# Side-chain replacements in a minibinder against a Bacillales RNA-binding protein

The target was an RNA-binding protein from Bacillales.

Target sequence: MTVSTSLFWQSYIRENNMPEIAVPEAWQFGDGTKAMGDELSALVVAGRKTATCSAYELYALEGERLPVVGQFDIVLNGDDEPVAIIETTKVEVKKMSDVTPEFSYAEGEGDLTHGYWYRVHEQFFTILLHHYNRPFSADILLICQYFKVVKIA

Starting binder sequence: GVDIEEAVRGAVRVLLEKYGDEDAERYAREFEASKGDRRAARELAREIRAKYPDDREVMRELSKQFVRK

Folding the sequences together gives this model.
Amino acid sequence: MTVSTSLFWQSYIRENNMPEIAVPEAWQFGDGTKAMGDELSALVVAGRKTATCSAYELYALEGERLPVVGQFDIVLNGDDEPVAIIETTKVEVKKMSDVTPEFSYAEGEGDLTHGYWYRVHEQFFTILLHHYNRPFSADILLICQYFKVVKIA
Amino acid sequence: GVDIEEAVRGAVRVLLEKYGDEDAERYAREFEASKGDRRAARELAREIRAKYPDDREVMRELSKQFVRK
Repeated sequence: MTVSTSLFWQSYIRENNMPEIAVPEAWQFGDGTKAMGDELSALVVAGRKTATCSAYELYALEGERLPVVGQFDIVLNGDDEPVAIIETTKVEVKKMSDVTPEFSYAEGEGDLTHGYWYRVHEQFFTILLHHYNRPFSADILLICQYFKVVKIA
Repeated sequence: GVDIEEAVRGAVRVLLEKYGDEDAERYAREFEASKGDRRAARELAREIRAKYPDDREVMRELSKQFVRK
């Protein structure tokens, strides 16, 4: 947690007359590269990206709890600067093959089509799962989250 | 979630245990120098990722952030 993320959260708390609650987790979308972190966070700030997904089985492998509706998160750009606060509004677990055009559109990437979404997510998850000695397939389970932006930096 | 400093700490531990060479020791010194500086930790993670892209143990430690697309 950096001073800038804490101040950003405290500003949100003050603006909305909220009780003192713990600073949410702060993280970057993407694969750890600056380019993807900048690209995806910019889509959130622009209002184009209102959904995200992650590989369900990795939560179990690492013993992590699933995201829940109502949780807040701080979105960082590729330089780890806070750019937005988001609130999760819906959580579904779906096979990658069952992801809908509506969800693909909400992820906000490229031409907003399911075809583009599938191609780039297959590439992304193939690399990520390889680190865990797990194959990609269309049957992998995704945690699909919708969110709304509640503050822009 | 695992924060970036925790991920780098894990990766450095693996590098020291597995290789124990001058590069691993340099990364350990750089990590100690970067404590409390999230951006420095991110830069170090990117450097390690670039140097050891085929080392699954190192890359798993760096992936513990549960990256979302």

All structures and binding changes were predicted computationally, and none was confirmed by measurement.

## Round 1: Arg38Lys and Met59Arg

In the starting design, the first baseline, binder Arg38 in helix 3 grazed the target, while Met59 in helix 4 rested on target His131. Predicted annotation for the pair: affinity-reducing.

The binder shifted, bringing Lys38 against target Glu62 and Arg59 to Thr5 and Asp80. Binder Arg42 lost its salt bridge to target Asp80, and the new contacts apparently did not compensate.

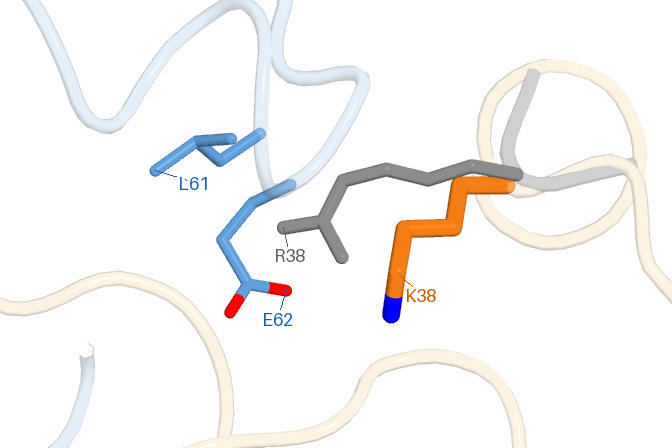
Arg38Lys near target Leu61 and Glu62, with the old binder laid onto the new pose (old side chain gray, new orange, target residues blue). Only one of the repeated predictions is pictured each time, with dashes for its possible hydrogen bonds; the text counts only contacts that most of the models share.

## Round 2: Phe66Val and Lys69Arg

In the binder's tail loop, Phe66 touched target Leu58, Tyr59, Glu62 and Glu64, while Lys69 lay along Val120, His121 and Phe124 and paired with Glu109. Think of these replacements as a predicted downgrade to binding.

Both positions kept their partners, and Arg69 added target Met36, but binder Arg60 lost its salt bridge to target Glu62. That loss, or valine's smaller surface, may have been responsible.

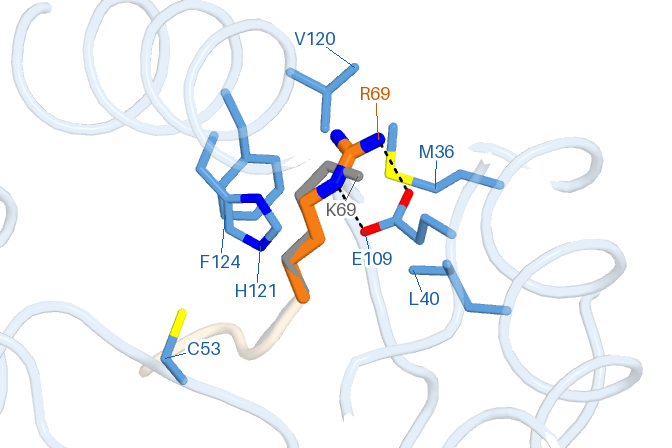
Lys69Arg among target Met36, Glu109, His121 and Phe124.

## Round 3: Arg56Glu and Arg60Leu

In binder helix 4, Arg56 hydrogen-bonded to target His130 and Asn133, and Arg60 contacted Glu62 and Tyr132. Assessed against the target, the variant was predicted to bind less strongly than the baseline.

Glu56 only brushed target His130, and Leu60 settled against His131 and Tyr132. The added packing probably could not repay the missing hydrogen bonds and salt bridge.

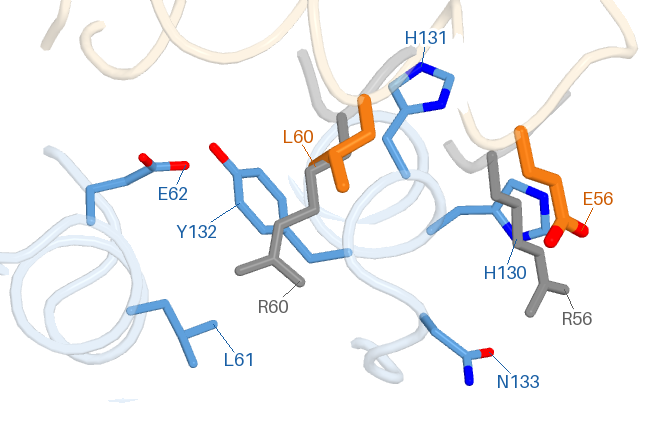
Arg56Glu and Arg60Leu beside target Glu62 and His130 through Asn133.

## Round 4: Met59Arg and Lys69Thr

Binder Met59 leaned on target His131, and Lys69 offered a positive charge to Glu109. In silico, the replacements lowered affinity for the target.

Thr69 hydrogen-bonded to target Glu107 and His121 but could form no salt bridge. The binder shifted and Arg59 again reached the backbone of target Asp80, suggesting that this arginine encouraged a different placement.

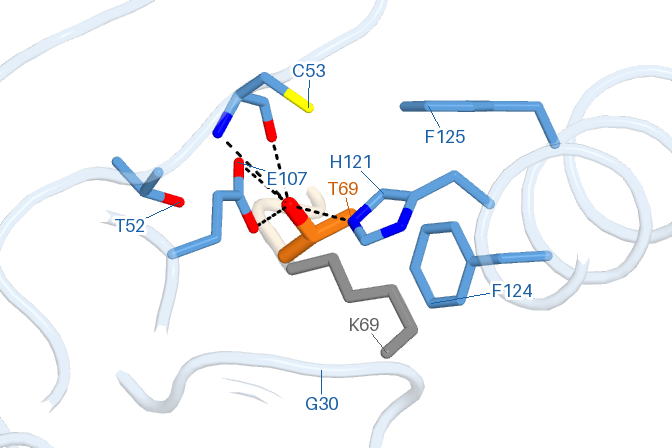
Lys69Thr with target Cys53, Glu107, His121 and Phe124.

## Round 5: Lys64Tyr and Phe66Asp

Binder Lys64, late in helix 4, touched target Glu62, as did Phe66 from its place beside Leu58 and Tyr59. Once both replacements were introduced, the design became a far weaker binder in the prediction.

No reliable pose emerged. Removing a positive charge and adding a negative one near target glutamates was a plausible cause.

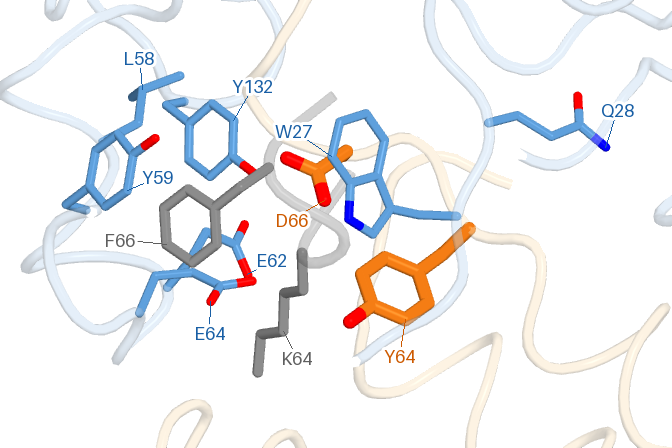
Lys64Tyr and Phe66Asp with target Leu58, Tyr59, Glu62 and Glu64.

## Round 6: Arg49Met and Lys69Arg

Binder Arg49 in helix 3 scarcely reached target Asp31, while Lys69 paired with Glu109. It seemed from the prediction that these replacements were favorable to binding, and the variant became the baseline.

Met49 remained marginal, whereas Arg69 kept the salt bridge and added target Met36. Arginine's broader head may have filled the site better, although its opposite result in round 2 showed that the accompanying replacement mattered.

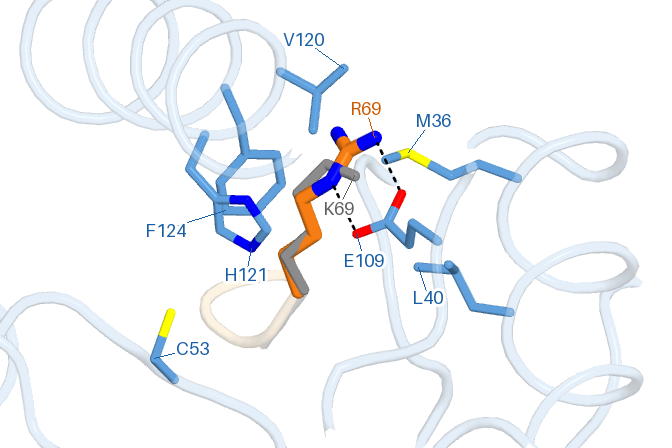
Lys69Arg beside target Met36, Glu109, Val120 and Phe124.

## Round 7: Arg42Tyr and Val67Tyr

Binder Arg42 in helix 3 formed a salt bridge with target Asp80. In the tail, Val67 now only skimmed target residues including Ser54, Tyr59 and Leu128. Predicted annotation for the two tyrosines: affinity-enhancing. Both were carried forward.

Tyr42 lay against target Gln28 and hydrogen-bonded to Asp80. Tyr67 nestled against target Ser54, Tyr59 and Leu128 and hydrogen-bonded to Glu64. The rings probably filled loosely occupied space while tolerating polar neighbors.

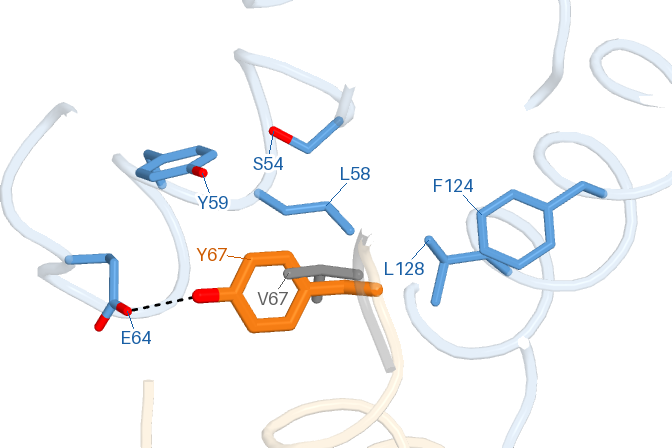
Val67Tyr among target Ser54, Tyr59, Glu64 and Leu128.

## Round 8: Met59Tyr and Phe66Leu

Binder Met59 still touched target His131, but Phe66 now lay over Asp31 and Gly32. Think of this pair as a large predicted downgrade to binding.

The variant could not be placed with confidence. A rigid ring may have crowded target His131, or leucine may have covered the target's glycine-rich loop less well than a flat phenyl group.

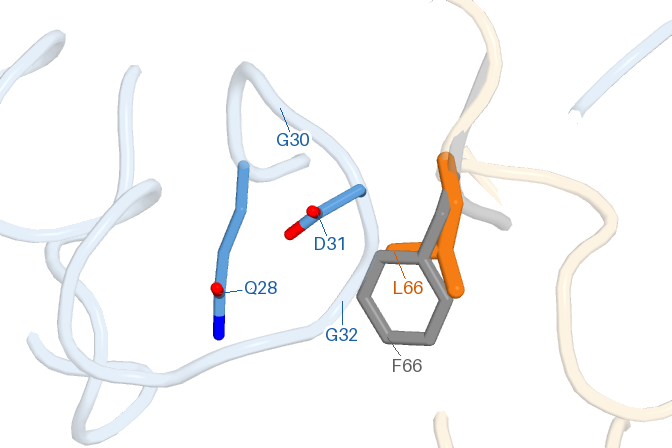
Phe66Leu near target Gln28, Gly30, Asp31 and Gly32.

## Round 9: Tyr67Val and Arg69Lys

These replacements restored the binder's starting tail. Tyr67 had engaged target Ser54, Tyr59, Glu64 and Leu128, and Arg69 the site around Glu109. When binding was assessed, the variant was predicted to hold the target far less strongly than the baseline.

Val67 made only glancing contacts, and Lys69 kept the salt bridge but lost target Met36. With charge unchanged, the larger side chains' extra contacts seemed to matter.

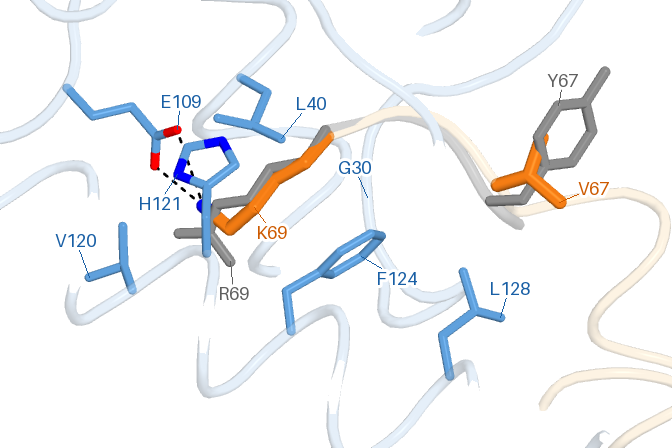
Tyr67Val and Arg69Lys with target Glu109, Phe124 and Leu128.

## Round 10: Arg60Met and Arg68Gln

Binder Arg60 paired with target Glu62, while Arg68 in the tail lay against Trp27 and shared a backbone hydrogen bond with Gly30. In silico, the replacements sharply lowered affinity.

There was no trustworthy pose to explain this. Losing two positive charges against an acidic target may have contributed.

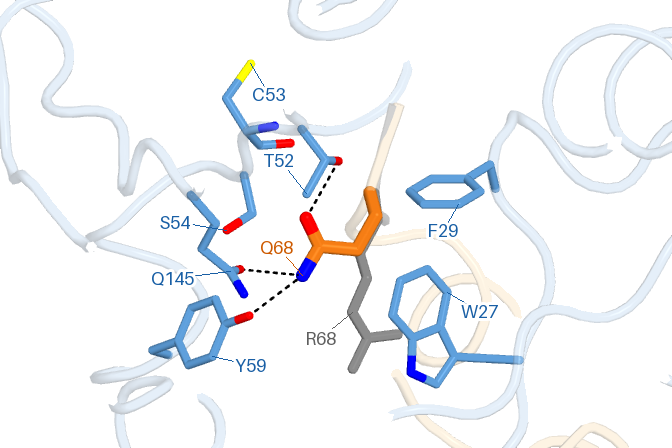
Arg68Gln near target Trp27, Phe29 and Cys53.

## Round 11: Arg60Lys and Phe66Asp

Binder Arg60 spanned target Glu62, His131 and Tyr132, and Phe66 covered Asp31 and Gly32. Once this pair was introduced, the design became a much weaker predicted binder.

Its placement was uncertain. Lysine preserved the charge, so suspicion fell on the aspartate, shared with round 5 and here close to target Asp31, but it was never tested alone.

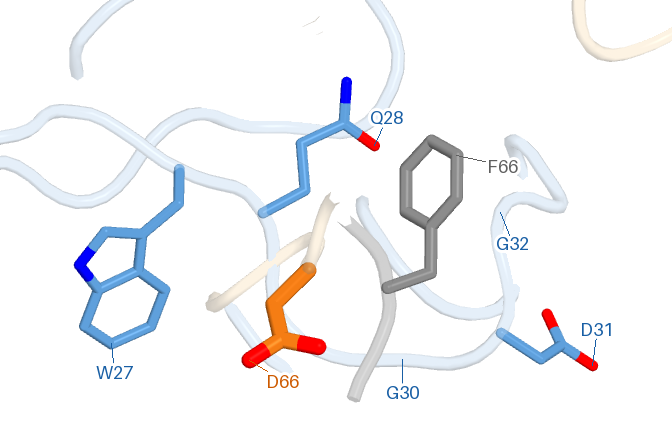
Phe66Asp near target Asp31 and Gly32, with the variant laid onto the earlier design's pose.

## Round 12: Arg60Asn and Gln65Ala

Binder Arg60 held its salt bridge to target Glu62, while Gln65, ending helix 4, brushed Trp27 and Gln28. The replacements appeared favorable to modelled binding, and both entered the baseline.

Asn60 gave up the salt bridge, stayed against target His131 and Tyr132, and hydrogen-bonded to the His131 backbone. Ala65 had no lasting contact. The short amide may have fitted better, or alanine may have steadied the helix.

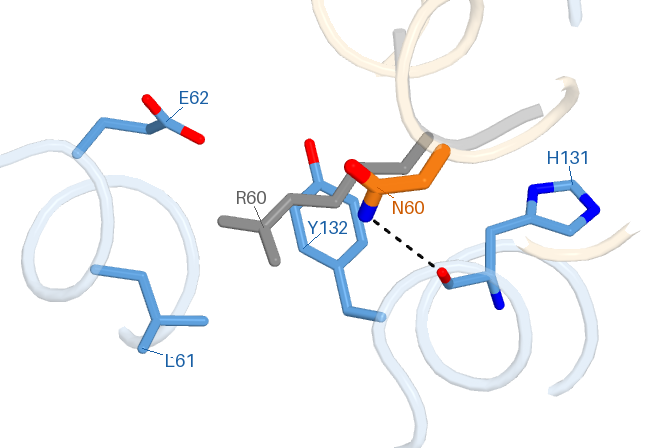
Arg60Asn beside target Glu62, His131 and Tyr132.

## Round 13: Tyr67Arg and Arg69Leu

Binder Tyr67 sat against target Ser54, Tyr59 and Leu128, and Arg69 paired with Glu109. Predicted annotation for these replacements: strongly affinity-reducing.

Arg67 gained a salt bridge to target Glu64 but left Ser54 and Tyr59. Leu69 added target Leu40, yet lost the Glu109 salt bridge and the backbone hydrogen bond with Cys53. Hydrophobic contact alone was probably insufficient there.

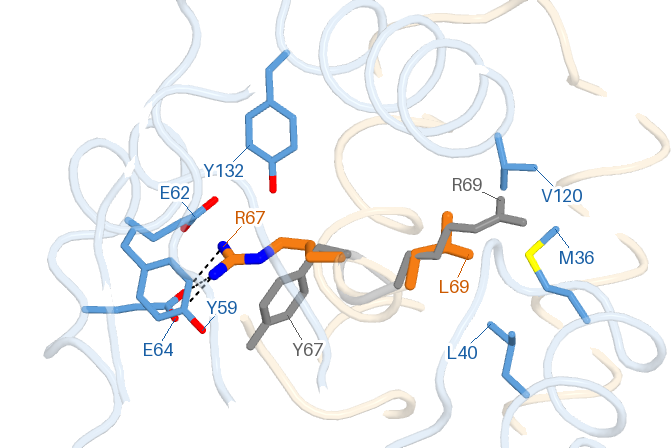
Tyr67Arg and Arg69Leu with target Met36, Leu40, Tyr59 and Glu64.

## Round 14: Gly1Tyr and Arg69Lys

At the binder's two ends, the Gly1 backbone hydrogen-bonded to target Glu64, and Arg69 occupied the site between Met36 and Glu109. Think of the pair as a major downgrade to predicted binding.

No dependable pose was found. Lysine had sat in that site in earlier designs, so added bulk at the binder's first position may have played a part.

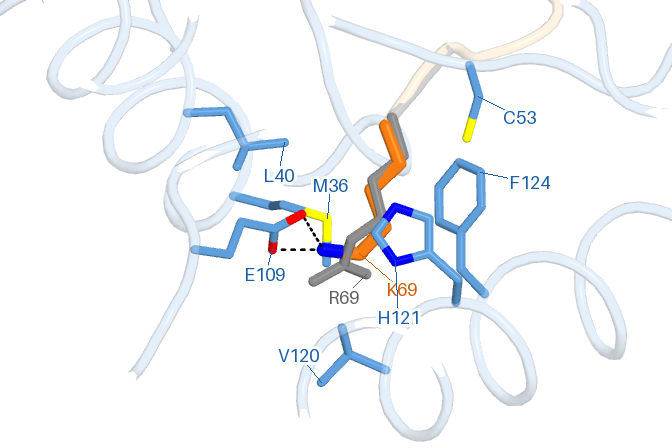
Arg69Lys among target Met36, Glu109, His121 and Phe124.

## Round 15: Met59Asp and Asn60Asp

Binder Met59 and Asn60 both touched target His131, with Asn60 also bonding to its backbone. Assessed computationally, the variant bound far less strongly than the baseline.

Its contacts could not be assigned reliably. Aspartate lacks both methionine's nonpolar surface and asparagine's hydrogen-bond donor, and either loss could have mattered.

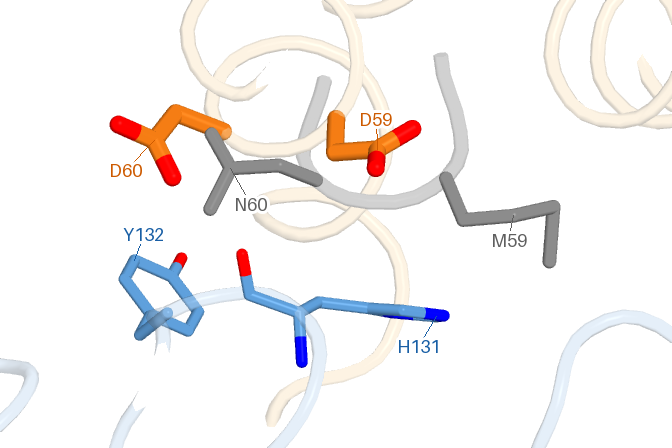
Met59Asp and Asn60Asp beside target His131 and Tyr132.

## Round 16: Lys64Phe and Phe66Trp

Binder Lys64 rested against target Glu62, and Phe66 against Asp31 and Gly32. In silico, these replacements greatly lowered affinity.

Phe64 touched target Glu62 and Glu64, while Trp66 added Gly30 and a hydrogen bond to Gln28. These gains did not explain the result. Binder Met49 and Tyr67 lost target Gly32 and Leu128, respectively, so the extra bulk may have disturbed neighboring packing.

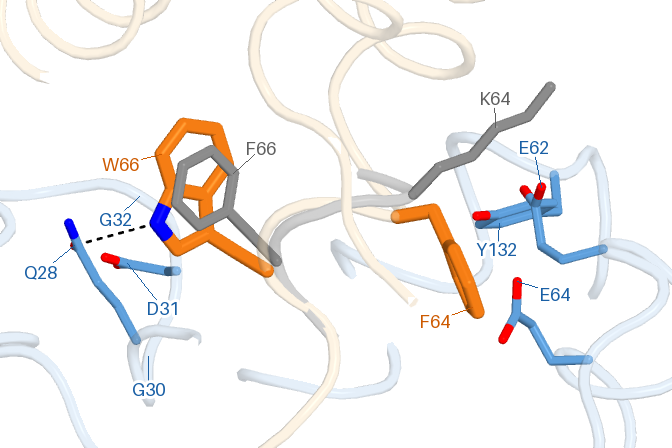
Lys64Phe and Phe66Trp with target Gln28, Asp31, Glu62 and Glu64.

## Round 17: Asn60Arg and Tyr67Arg

Binder Asn60 bonded to the backbone of target His131, and Tyr67 covered Ser54, Tyr59 and Leu128. Once both arginines were introduced, the design became a weaker binder in the model.

Arg60 and Arg67 formed salt bridges with target Glu62 and Glu64, respectively. However, contact with target Ser54 disappeared, as did hydrogen bonds from binder positions 60 and 63 to His131. Charge pairing apparently counted for less than close fit.

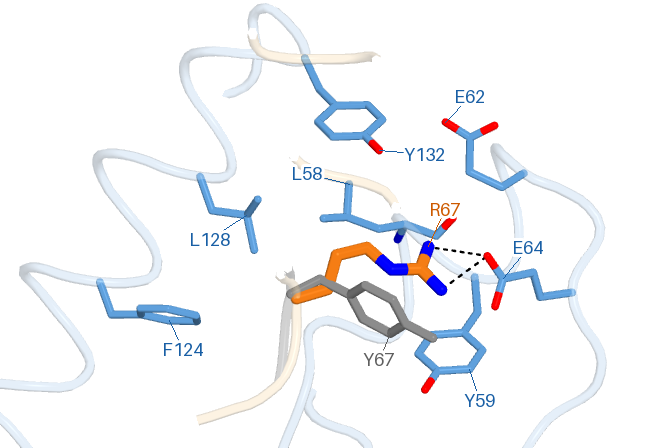
Tyr67Arg among target Leu58, Tyr59, Glu64 and Leu128.

## Round 18: Arg46Glu and Met49Val

In binder helix 3, Arg46 hydrogen-bonded to target Gln28 and the backbones of Gly32 and Gly78, while Met49 now touched Gly32. Placed in the baseline, the pair seemed highly unfavorable to predicted binding.

The pose was unresolved. Glutamate cannot donate hydrogen bonds to backbone carbonyls, a likely handicap, and valine may have been too short to reach the target.

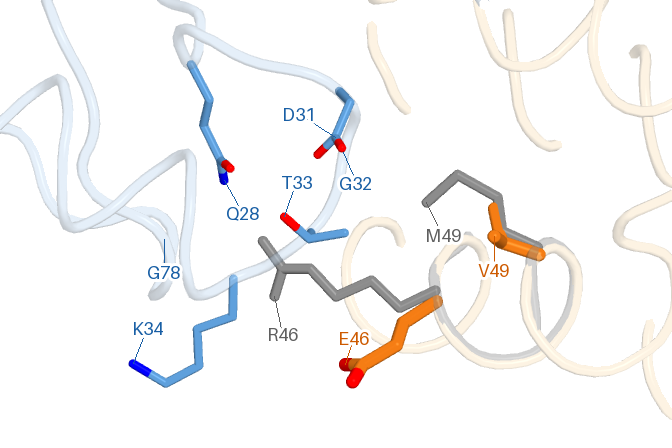
Arg46Glu and Met49Val near target Gln28, Gly32 and Gly78, with the variant laid onto the earlier design's pose.

## Round 19: Arg39Glu and Tyr42Phe

Binder Arg39 and Tyr42, in helix 3, both contacted target Asp80, with Tyr42 also touching Gln28 and Leu76. Predicted annotation for the pair: strongly affinity-reducing.

No convincing placement emerged. Glu39 may have been repelled by target Asp79, Asp80 and Glu81, though its effect could not be separated from the loss of tyrosine's hydroxyl.

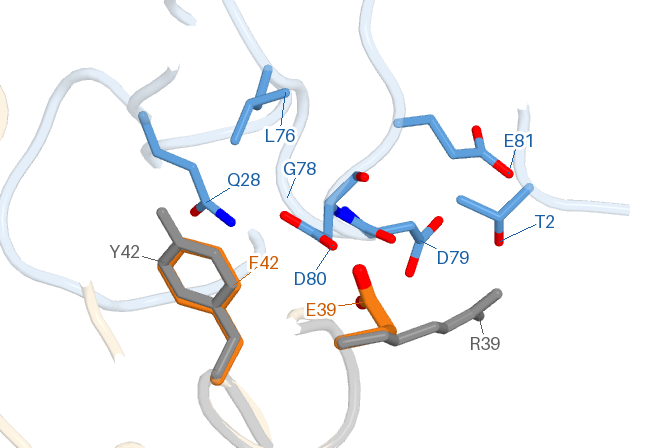
Arg39Glu and Tyr42Phe near target Gln28, Leu76 and Asp80, with the variant laid onto the earlier design's pose.

## The final design and what the target wanted

The best design was the baseline from round 12, carrying Arg42Tyr, Arg49Met, Arg60Asn, Gln65Ala, Val67Tyr and Lys69Arg. It was predicted to bind far better than the start, with a confidently modelled interface.

Final binder sequence: GVDIEEAVRGAVRVLLEKYGDEDAERYAREFEASKGDRRAAYELAREIMAKYPDDREVMNELSKAFYRR

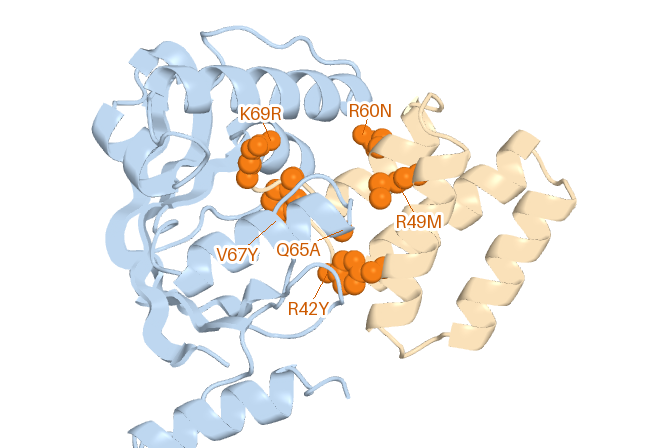
The final complex, with the target pale blue, the binder pale orange and side chains that differ from the start as orange spheres.

Because replacements came in pairs, preferences at single positions remained inferences. In the binder's tail, the predictions favored a long, positive arginine at 69, pairing with target Glu109 while lying against Met36, Val120, His121 and Phe124. They also favored tyrosine at 67 against target Ser54, Tyr59 and Leu128, flanked by the binder's original Phe66 and Arg68.

In helix 3, the favored binder offered Arg38, Arg39 and Tyr42 to the region around target Asp80, Arg46 as a donor to target backbone, and Met49 over target Gly32. In helix 4, it set uncharged Met59, Asn60 and Ser63 against target His131, with binder Arg56 alongside and a small alanine at 65.

The predictions disfavored every variant that added an acidic side chain, replaced binder Met59 or Phe66, or removed the positive charge at 69. They favored snug packing and preserved hydrogen bonds over salt bridges or bulk gained at their expense.